Antibody Fv variants against a bacterial HIT domain-containing protein

A lysine near the end of a helix, with a long hydrocarbon stem and a charged tip, is the landmark of this site on a bacterial HIT domain-containing protein. An acidic loop follows the helix, and a loop with two prolines lies nearby.

Target sequence: MCLFCDIVEGKIPSTKVFENDKVLAFKDINPATPVHVLIVPKKHFDDILDMASSEEGKEALGDVLDAVPEVVKATGIDEGFRIINNCREFGGQTVKHVHFHILGGVKLSEKMI

Starting antibody Fv: VH: QVQLQESGPGLVKPSETLSLTCTVSGFSVSDYLLHWVRQAPGKGLEWLGVIVAGVFTEYNTPFTSRLTISVDTSKNQFSLKLSSVTAADTAVYYCARFRNLRLDHWGQGTLVTVSS VL: EIVLTQSPDFQSVTPKEKVTITCRASQSVFEALHWYQQKPDQSPKLLIKHASTLDSGIPSRFSGSGSGTDFTLTINSLEAEDAATYYCQQSLQPPLTFGQGTKLEIK

Predicted structure:
Amino acid sequence: MCLFCDIVEGKIPSTKVFENDKVLAFKDINPATPVHVLIVPKKHFDDILDMASSEEGKEALGDVLDAVPEVVKATGIDEGFRIINNCREFGGQTVKHVHFHILGGVKLSEKMI
Amino acid sequence: QVQLQESGPGLVKPSETLSLTCTVSGFSVSDYLLHWVRQAPGKGLEWLGVIVAGVFTEYNTPFTSRLTISVDTSKNQFSLKLSSVTAADTAVYYCARFRNLRLDHWGQGTLVTVSS
Amino acid sequence: EIVLTQSPDFQSVTPKEKVTITCRASQSVFEALHWYQQKPDQSPKLLIKHASTLDSGIPSRFSGSGSGTDFTLTINSLEAEDAATYYCQQSLQPPLTFGQGTKLEIK
Repeated sequence: MCLFCDIVEGKIPSTKVFENDKVLAFKDINPATPVHVLIVPKKHFDDILDMASSEEGKEALGDVLDAVPEVVKATGIDEGFRIINNCREFGGQTVKHVHFHILGGVKLSEKMI
Repeated sequence: QVQLQESGPGLVKPSETLSLTCTVSGFSVSDYLLHWVRQAPGKGLEWLGVIVAGVFTEYNTPFTSRLTISVDTSKNQFSLKLSSVTAADTAVYYCARFRNLRLDHWGQGTLVTVSS
Repeated sequence: EIVLTQSPDFQSVTPKEKVTITCRASQSVFEALHWYQQKPDQSPKLLIKHASTLDSGIPSRFSGSGSGTDFTLTINSLEAEDAATYYCQQSLQPPLTFGQGTKLEIK
């Protein structure tokens, strides 16, 4: 059972920001910033190390990268934003499906934590 | 210089379609969220809707059945069509650019009067 | 939808006075609250973005504060050209909404 696979398949509702045949971008339900979007590949990979382990995973990372400009256009945050990937428990990952946070809509400090 | 300019007929008959065009310069209509806002005489500002070229449109709930917003990237323009107008649609219509959660540049506005 | 309520609706003011206008949101908008100035027969002009940041070219007598649900626009030494209607606007989520406006007139 993967929460994000269920969201991708439409079994759990989400507020979509961008979608194509390879990726889904949707609003985080508990936003940390005025704009907080998650970009996920539709194909399941556990984390960024899993993505990095195959050519299929590397292609999926490219699909995520191609989605970033579309998310920025749809949310209007071209003046600046932060991308975060949390990898595994020590990286603060709570859902075992690779996802990338887009945080913006406010001026972010240089302090990482 | 970022500029937006509304154009279209100033007088529209009831039940007909109000049609406006916003011509922009200093940026591409394909790169920003683009909004229409109106202001009835002596009243406040009312958001009509937004378009993101090639991505989505969203309309304020009262207008969902009558409003169409579209983009012509070759002319660097976006447009508004409001069907079945009544006197209640008499207003100054503004186009505006949205950037980082604010409407940072507005057109001059164009008055549209709905009258027989 | 998020309702914005401004206070006062109208204020007659003397030049050089300090003017305070408030805006209250029906739910938290974080700092996604902006202030616009509209002079007669003109389009709205952005004054304050993200609750407290002056837009480029706006005189320093203007300031904004607040977050969440309660926001304030302040004009510290009113000038005659500041006679206008002022609107707050939230951009956290569609539909984008505006306060009803506050009209300032010079005595």

All structures and outcomes here are computed predictions, untested by experiment. Binder residues are marked HC (heavy chain) or LC (light chain), and unmarked residues belong to the target. Numbering runs sequentially along each chain, without an antibody scheme. Each round alters the incumbent, the best design so far, and is judged against it.

Round 1. HC Asp31 in CDR-H1 grazes the target's Lys73, and LC Leu92 in CDR-L3 rests on Pro34. Does HC p.Asp31Gly with LC p.Leu92Phe help or hurt predicted binding?

Result: It hurts, and the starting design stays. The variant cannot be placed reliably on the target. Glycine may loosen its loop, or the phenyl ring may crowd Pro34, but the two effects cannot be separated.

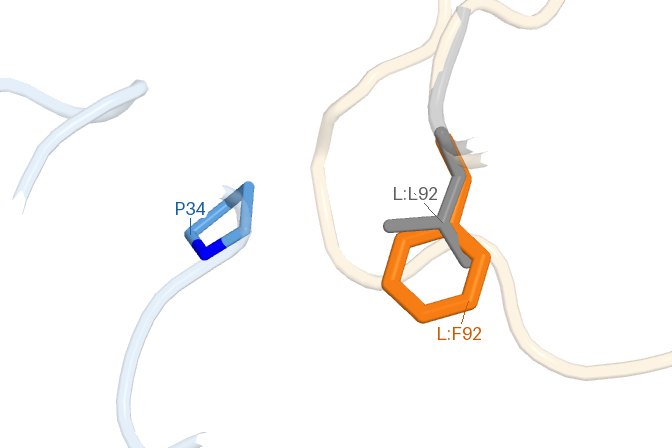
LC p.Leu92Phe near target Pro34, overlaid on the incumbent's pose, with the old side chain gray, the new one orange and the target blue. Each close-up shows one of several predicted models, with close polar atoms joined by dashes; only those that persist from model to model count as bonds in the text.

Round 2. HC Phe56 in CDR-H2 sits against Ala74, while HC Arg99 in CDR-H3 forms a salt bridge with Asp78 and lies against Glu79. What verdict describes the predicted binding consequence of HC p.Phe56Leu with HC p.Arg99Lys?

Result: Decline. No dependable pose emerges. Both changes preserve the general chemistry, so the flat shape of the ring or of the guanidinium group may matter.

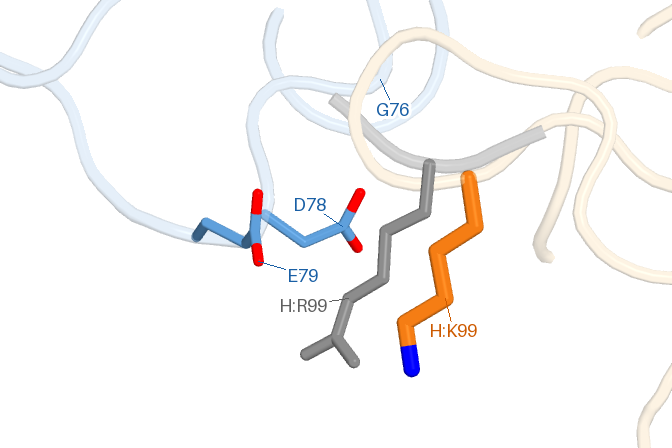
HC p.Arg99Lys with target Gly76, Asp78 and Glu79.

Round 3. HC Leu101 in CDR-H3 nestles against Pro34, Val35 and Gly105. Is HC p.Leu101Ile a gain, a loss or neutral for predicted binding?

Result: Loss. The binder's position becomes uncertain. Isoleucine has the same volume as leucine but branches nearer the backbone, which probably fits this patch less well.

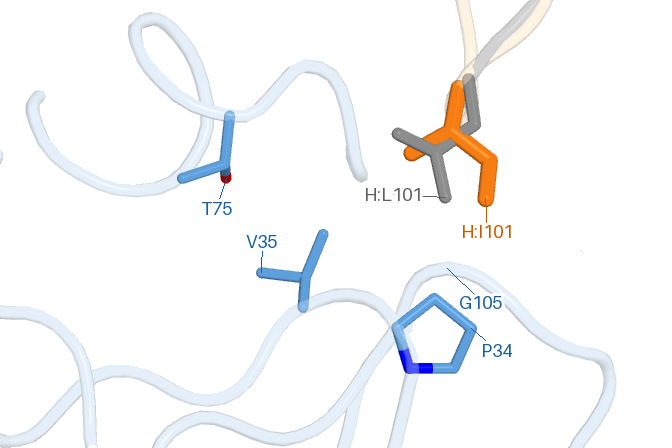
HC p.Leu101Ile among target Pro34, Val35, Thr75 and Gly105.

Round 4. HC Val55 in CDR-H2 only brushes Glu70, Lys73 and Ala74 on the helix. Is HC p.Val55Met a predicted improvement over the incumbent?

Result: Yes, a large improvement, and the change is carried forward. HC Met55 lies snugly against these helix residues and also reaches Phe18 on a strand. Its longer, flexible, nonpolar side chain likely fills space that valine leaves empty.

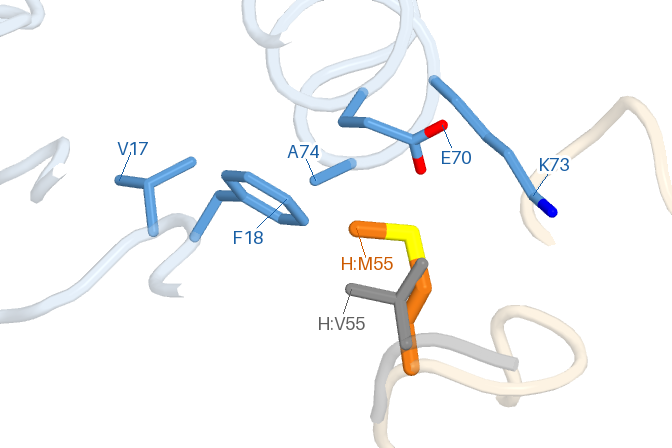
HC p.Val55Met with target Phe18, Glu70, Lys73 and Ala74.

Round 5. HC Val52 in CDR-H2 leans on Lys73. Would you expect HC p.Val52Glu to destabilise the complex?

Result: Yes, the complex is predicted to be strongly destabilised, and it has no reliable pose. An acid beside a lysine looks attractive, but this position probably meets the lysine's hydrocarbon stem, where a carboxylate would shed water without finding a partner.

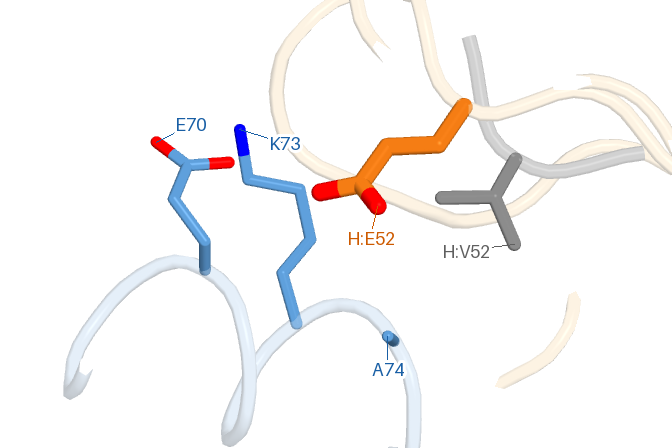
HC p.Val52Glu beside target Glu70, Lys73 and Ala74.

Round 6. HC Ser30 in CDR-H1 makes a backbone hydrogen bond to Lys73, the residue HC Val52 also touches. Does HC p.Ser30Asp with HC p.Val52Trp help or hurt predicted binding?

Result: It hurts badly, leaving the arrangement of the complex unresolved. Tryptophan may be too large for the space valine occupies, although the added charge could also contribute.

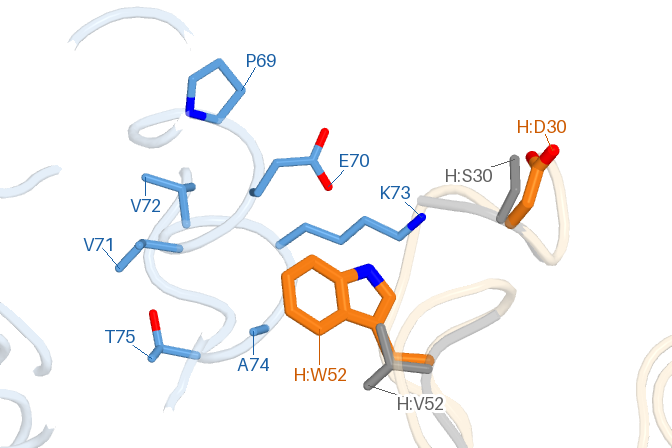
HC p.Val52Trp and HC p.Ser30Asp, overlaid on the incumbent's pose, along target Pro69 to Thr75.

Round 7. HC Arg102 in CDR-H3 forms a salt bridge with Glu79. What is the predicted binding consequence of HC p.Arg102Tyr?

Result: Decline, and a steep one. There is no trustworthy pose to inspect. Neutral tyrosine cannot form the ion pair, which is the likely cost.

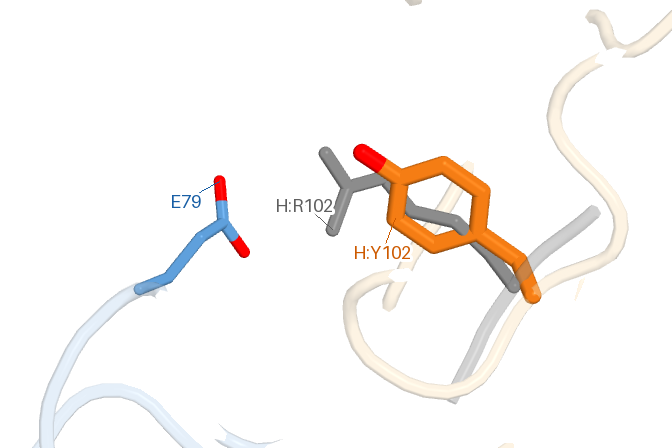
HC p.Arg102Tyr and target Glu79.

Round 8. HC Arg99 pairs with Asp78 and touches Glu79, while LC Ala32 in CDR-L1 just reaches Pro34. Is HC p.Arg99Asp with LC p.Ala32Val a gain, a loss or neutral for modelled binding?

Result: A large loss, with no settled placement. Aspartate gives up the salt bridge and would face two target acids, so repulsion is plausible. The share owed to the LC change is unknown.

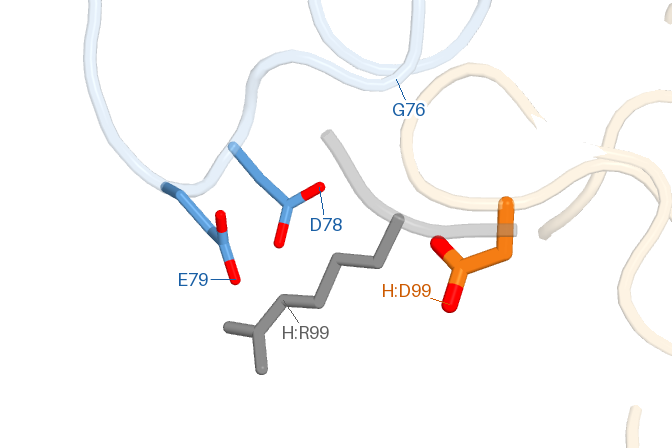
HC p.Arg99Asp with target Gly76, Asp78 and Glu79.

Round 9. HC Asn100 in CDR-H3 shares a backbone-to-backbone hydrogen bond with Gly76 and rests against Glu79. Is HC p.Asn100Ile a predicted improvement over the incumbent?

Result: No, it is a long step backward, and the binder cannot be positioned with confidence. Even a backbone bond can depend on the side chain: isoleucine may disfavor the loop shape required, or sit poorly beside the charged Glu79.

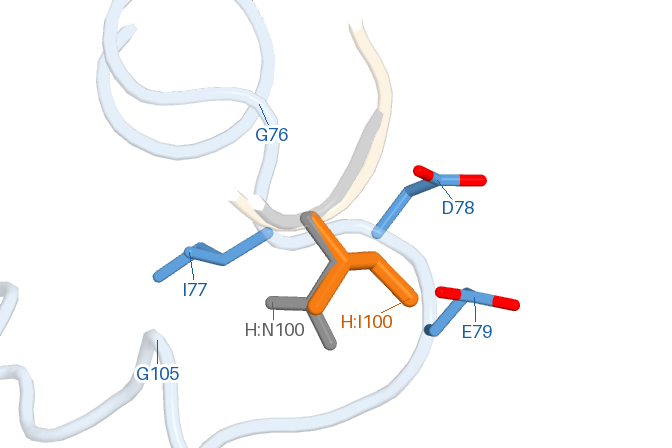
HC p.Asn100Ile, overlaid on the incumbent's pose, near target Gly76 to Glu79 and Gly105.

Round 10. HC Phe56 covers Ala74, and LC Phe30 in CDR-L1 lies across Pro31 and Pro34. Would you expect HC p.Phe56Trp with LC p.Phe30Val to destabilise the complex?

Result: Yes, severe destabilisation is predicted. HC Trp56 only skims Val17 and Ala74, and LC Val30 keeps no consistent contact. Lys73 also loses its hydrogen bonds with HC Ser30 and HC Ala53 and its packing with HC Val52. The larger ring may push the heavy chain off the helix, while valine seems too short for the prolines.

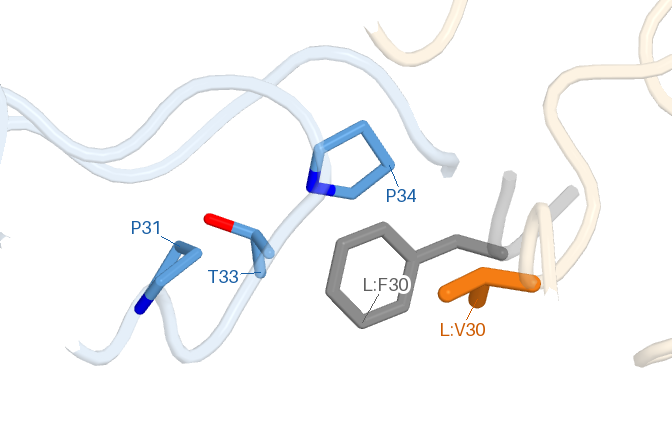
LC p.Phe30Val with target Pro31, Thr33 and Pro34.

Round 11. HC Leu33 in CDR-H1 lightly touches the stretch from Lys73 to Gly76, and HC Phe56 sits on Ala74. Does HC p.Leu33Val with HC p.Phe56Thr help or hurt predicted binding?

Result: It hurts greatly, and no clear pose results. Both side chains shrink, so either change may remove nonpolar cover from the end of the helix.

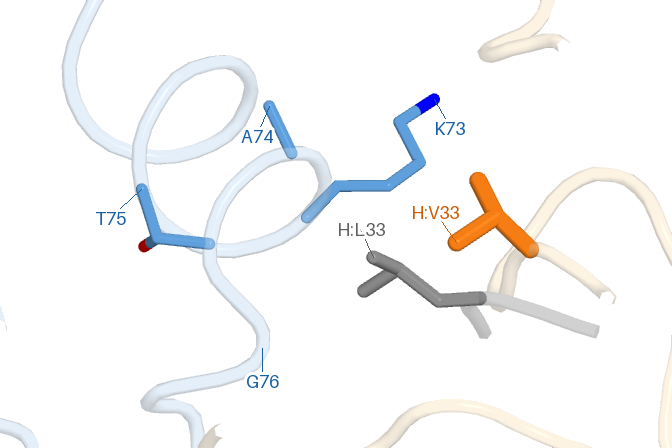
HC p.Leu33Val beside target Lys73, Ala74, Thr75 and Gly76.

Round 12. HC Arg99 bridges to Asp78, HC Asn100 bonds to the Gly76 backbone, and both touch Glu79. Which verdict gives the predicted binding consequence of HC p.Arg99Lys with HC p.Asn100Gly?

Result: Decline, by a wide margin. The new contacts cannot be read reliably. Lysine again appears in a losing pair, as in round 2, but is not tested alone, and glycine may make CDR-H3 too flexible.

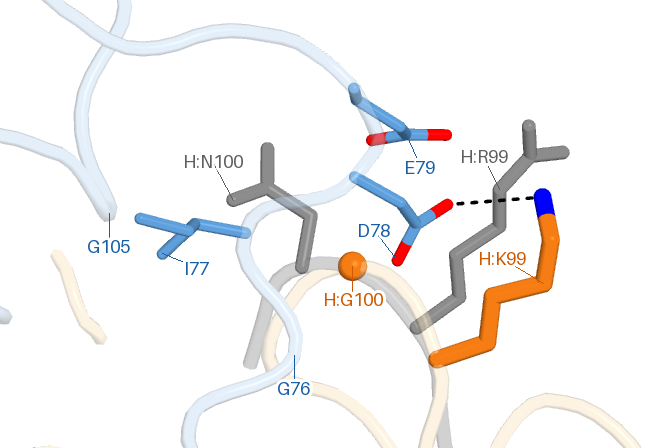
HC p.Asn100Gly and HC p.Arg99Lys with target Gly76 to Glu79 and Gly105.

Round 13. HC Ser30 has its backbone hydrogen bond to Lys73, and LC Leu92 contacts Pro34. Is HC p.Ser30Thr with LC p.Leu92Met a gain, a loss or neutral for predicted binding?

Result: Gain, and both changes enter the incumbent. HC Thr30 keeps the backbone bond. LC Met92 spans Pro31 as well as Pro34, and LC Ala32 now settles onto Pro34. Fuller nonpolar cover of the prolines is a plausible reason, though neither change is isolated here.

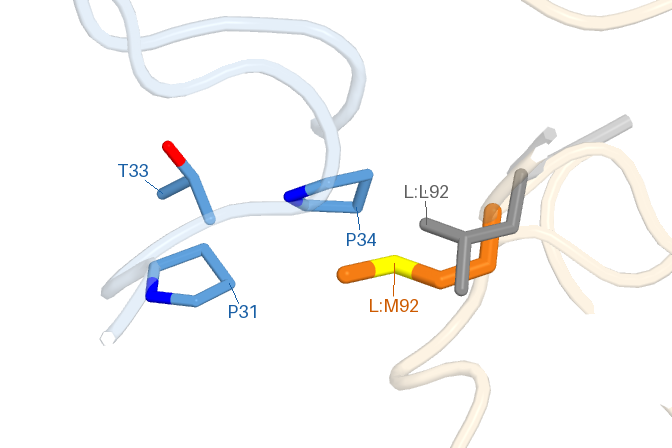
LC p.Leu92Met with target Pro31, Thr33 and Pro34.

Round 14. HC Thr30 bonds through its backbone to Lys73, and HC Phe98 in CDR-H3 has only a glancing contact with Thr75. Is HC p.Thr30Ser with HC p.Phe98Tyr a predicted improvement over the incumbent?

Result: Yes, an improvement, and this variant takes over. The restored HC Ser30 makes the same bond, HC Tyr98 still only grazes Thr75, and HC Leu101 loses its packing against Pro34 and Val35. These contacts do not explain the gain.

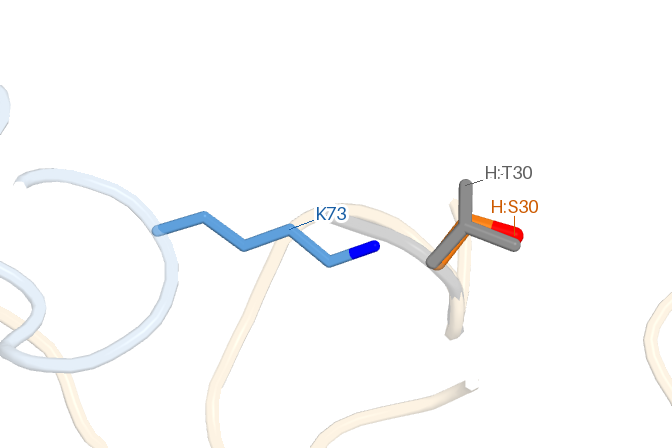
HC p.Thr30Ser beside target Lys73.

Round 15. LC Ala32 rests on Pro34, and LC Pro94 in CDR-L3 scarcely meets Lys27. Would you expect LC p.Ala32Val with LC p.Pro94Tyr to destabilise the complex?

Result: Yes, the modelled complex is likely destabilised. LC Val32 still meets Pro34, but LC Tyr94 finds no lasting partner. LC Met92 loses Pro31, LC Phe30 trades the target's Ala32 for Thr33, and HC Leu101 regains Val35. Valine's bulk may shift the light chain, or removing proline may loosen CDR-L3.

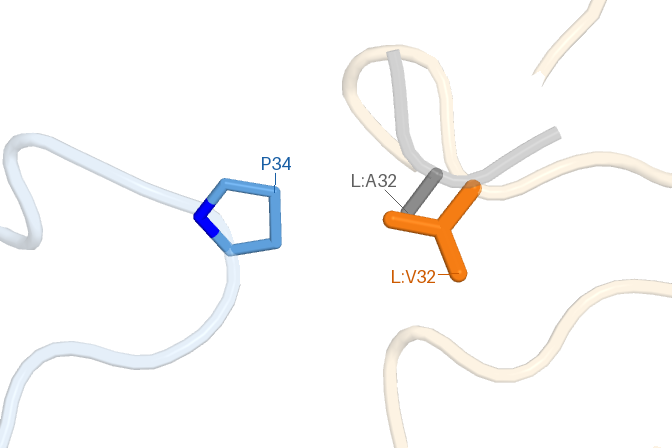
LC p.Ala32Val and target Pro34.

Round 16. HC Met55 lies along Glu70, Lys73 and Ala74, and HC Arg102 pairs with Glu79. Does HC p.Met55Tyr with HC p.Arg102Tyr help or hurt predicted binding?

Result: It hurts severely, and the pose is left in doubt. HC p.Arg102Tyr causes a large drop by itself in round 7, so little can be concluded about HC Tyr55.

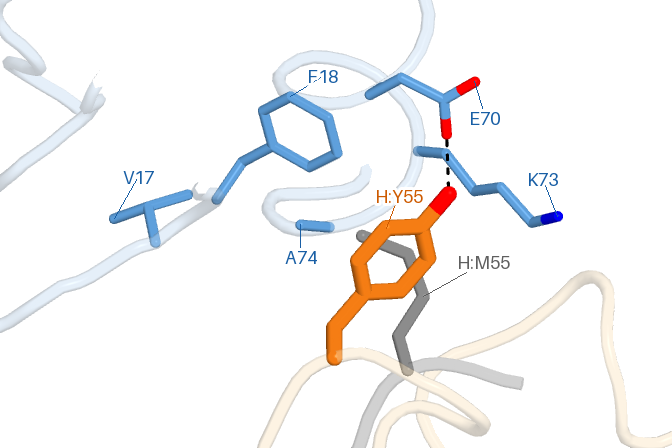
HC p.Met55Tyr with target Phe18, Glu70, Lys73 and Ala74.

Round 17. HC Arg102 holds its salt bridge to Glu79, and LC Ala32 sits against Pro34. What verdict describes the predicted binding consequence of HC p.Arg102Lys with LC p.Ala32Ser?

Result: Decline, a large one, without a dependable pose. Lysine keeps the charge but may lack the reach and hydrogen-bond geometry of arginine. Alternatively, the serine hydroxyl may be unwelcome against a proline ring.

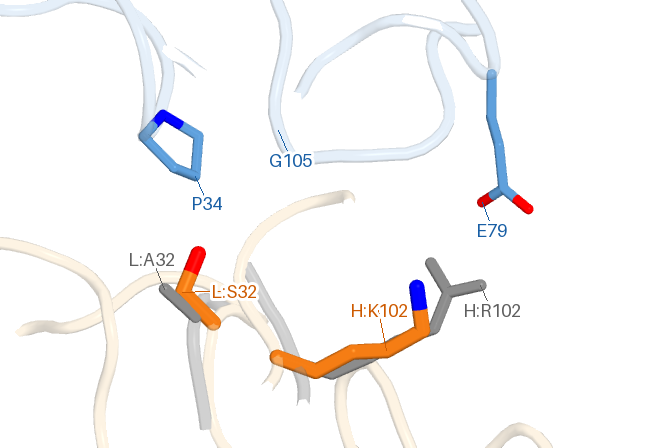
LC p.Ala32Ser and HC p.Arg102Lys with target Pro34, Glu79 and Gly105.

The best design overall is the one from round 14, which is predicted to bind far better than the start. It carries HC p.Val55Met, HC p.Phe98Tyr and LC p.Leu92Met, and its interface is modelled with confidence.

Final sequence: VH: QVQLQESGPGLVKPSETLSLTCTVSGFSVSDYLLHWVRQAPGKGLEWLGVIVAGMFTEYNTPFTSRLTISVDTSKNQFSLKLSSVTAADTAVYYCARYRNLRLDHWGQGTLVTVSS VL: EIVLTQSPDFQSVTPKEKVTITCRASQSVFEALHWYQQKPDQSPKLLIKHASTLDSGIPSRFSGSGSGTDFTLTINSLEAEDAATYYCQQSMQPPLTFGQGTKLEIK

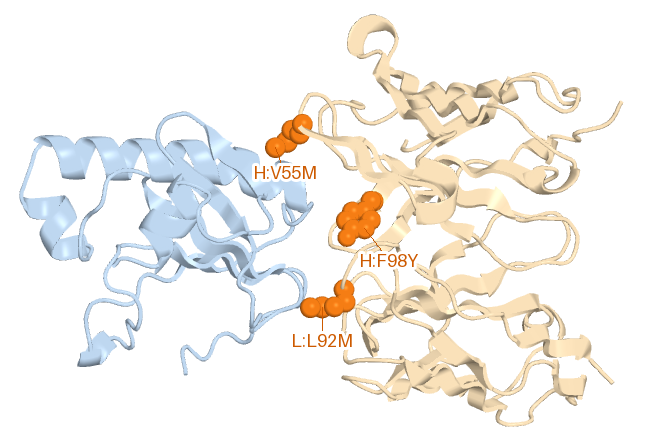
The whole final complex, with the target pale blue, the binder pale orange and the side chains that differ from the start as orange spheres.

Along the target's helix, the predictions favor closely fitted nonpolar side chains. HC Val52 meets Lys73, which is also hydrogen-bonded by the backbones of HC Ser30 and HC Ala53, while HC Leu33 and HC Phe56 cover Ala74. The long, flexible HC Met55 spans Glu70, Lys73 and Ala74, and supplies the only gain traced to a single change.

At the acidic loop, they favor arginines, with HC Arg99 pairing with Asp78 and HC Arg102 with Glu79. Between them, the small polar HC Asn100 bonds to Gly76 and Glu79, and HC Leu101, preferred over isoleucine, rests on Gly105. LC His50 in CDR-L2 adds a hydrogen bond to the Gly105 backbone.

At the proline loop, they favor a nonpolar cover of aromatic LC Phe30, small LC Ala32 and flexible LC Met92, all touching Pro34, although this evidence comes from paired changes.

The predictions argue most directly against an acid in place of HC Val52, isoleucine in place of HC Asn100 or HC Leu101, and tyrosine in place of HC Arg102. Paired changes also caution, less firmly, against bulk at HC Val52, an acid at HC Arg99, lysine for either arginine, and replacing HC Phe56, LC Phe30 or LC Ala32. At this site, a side chain appears to need a matching shape as well as a matching charge or hydrophobicity.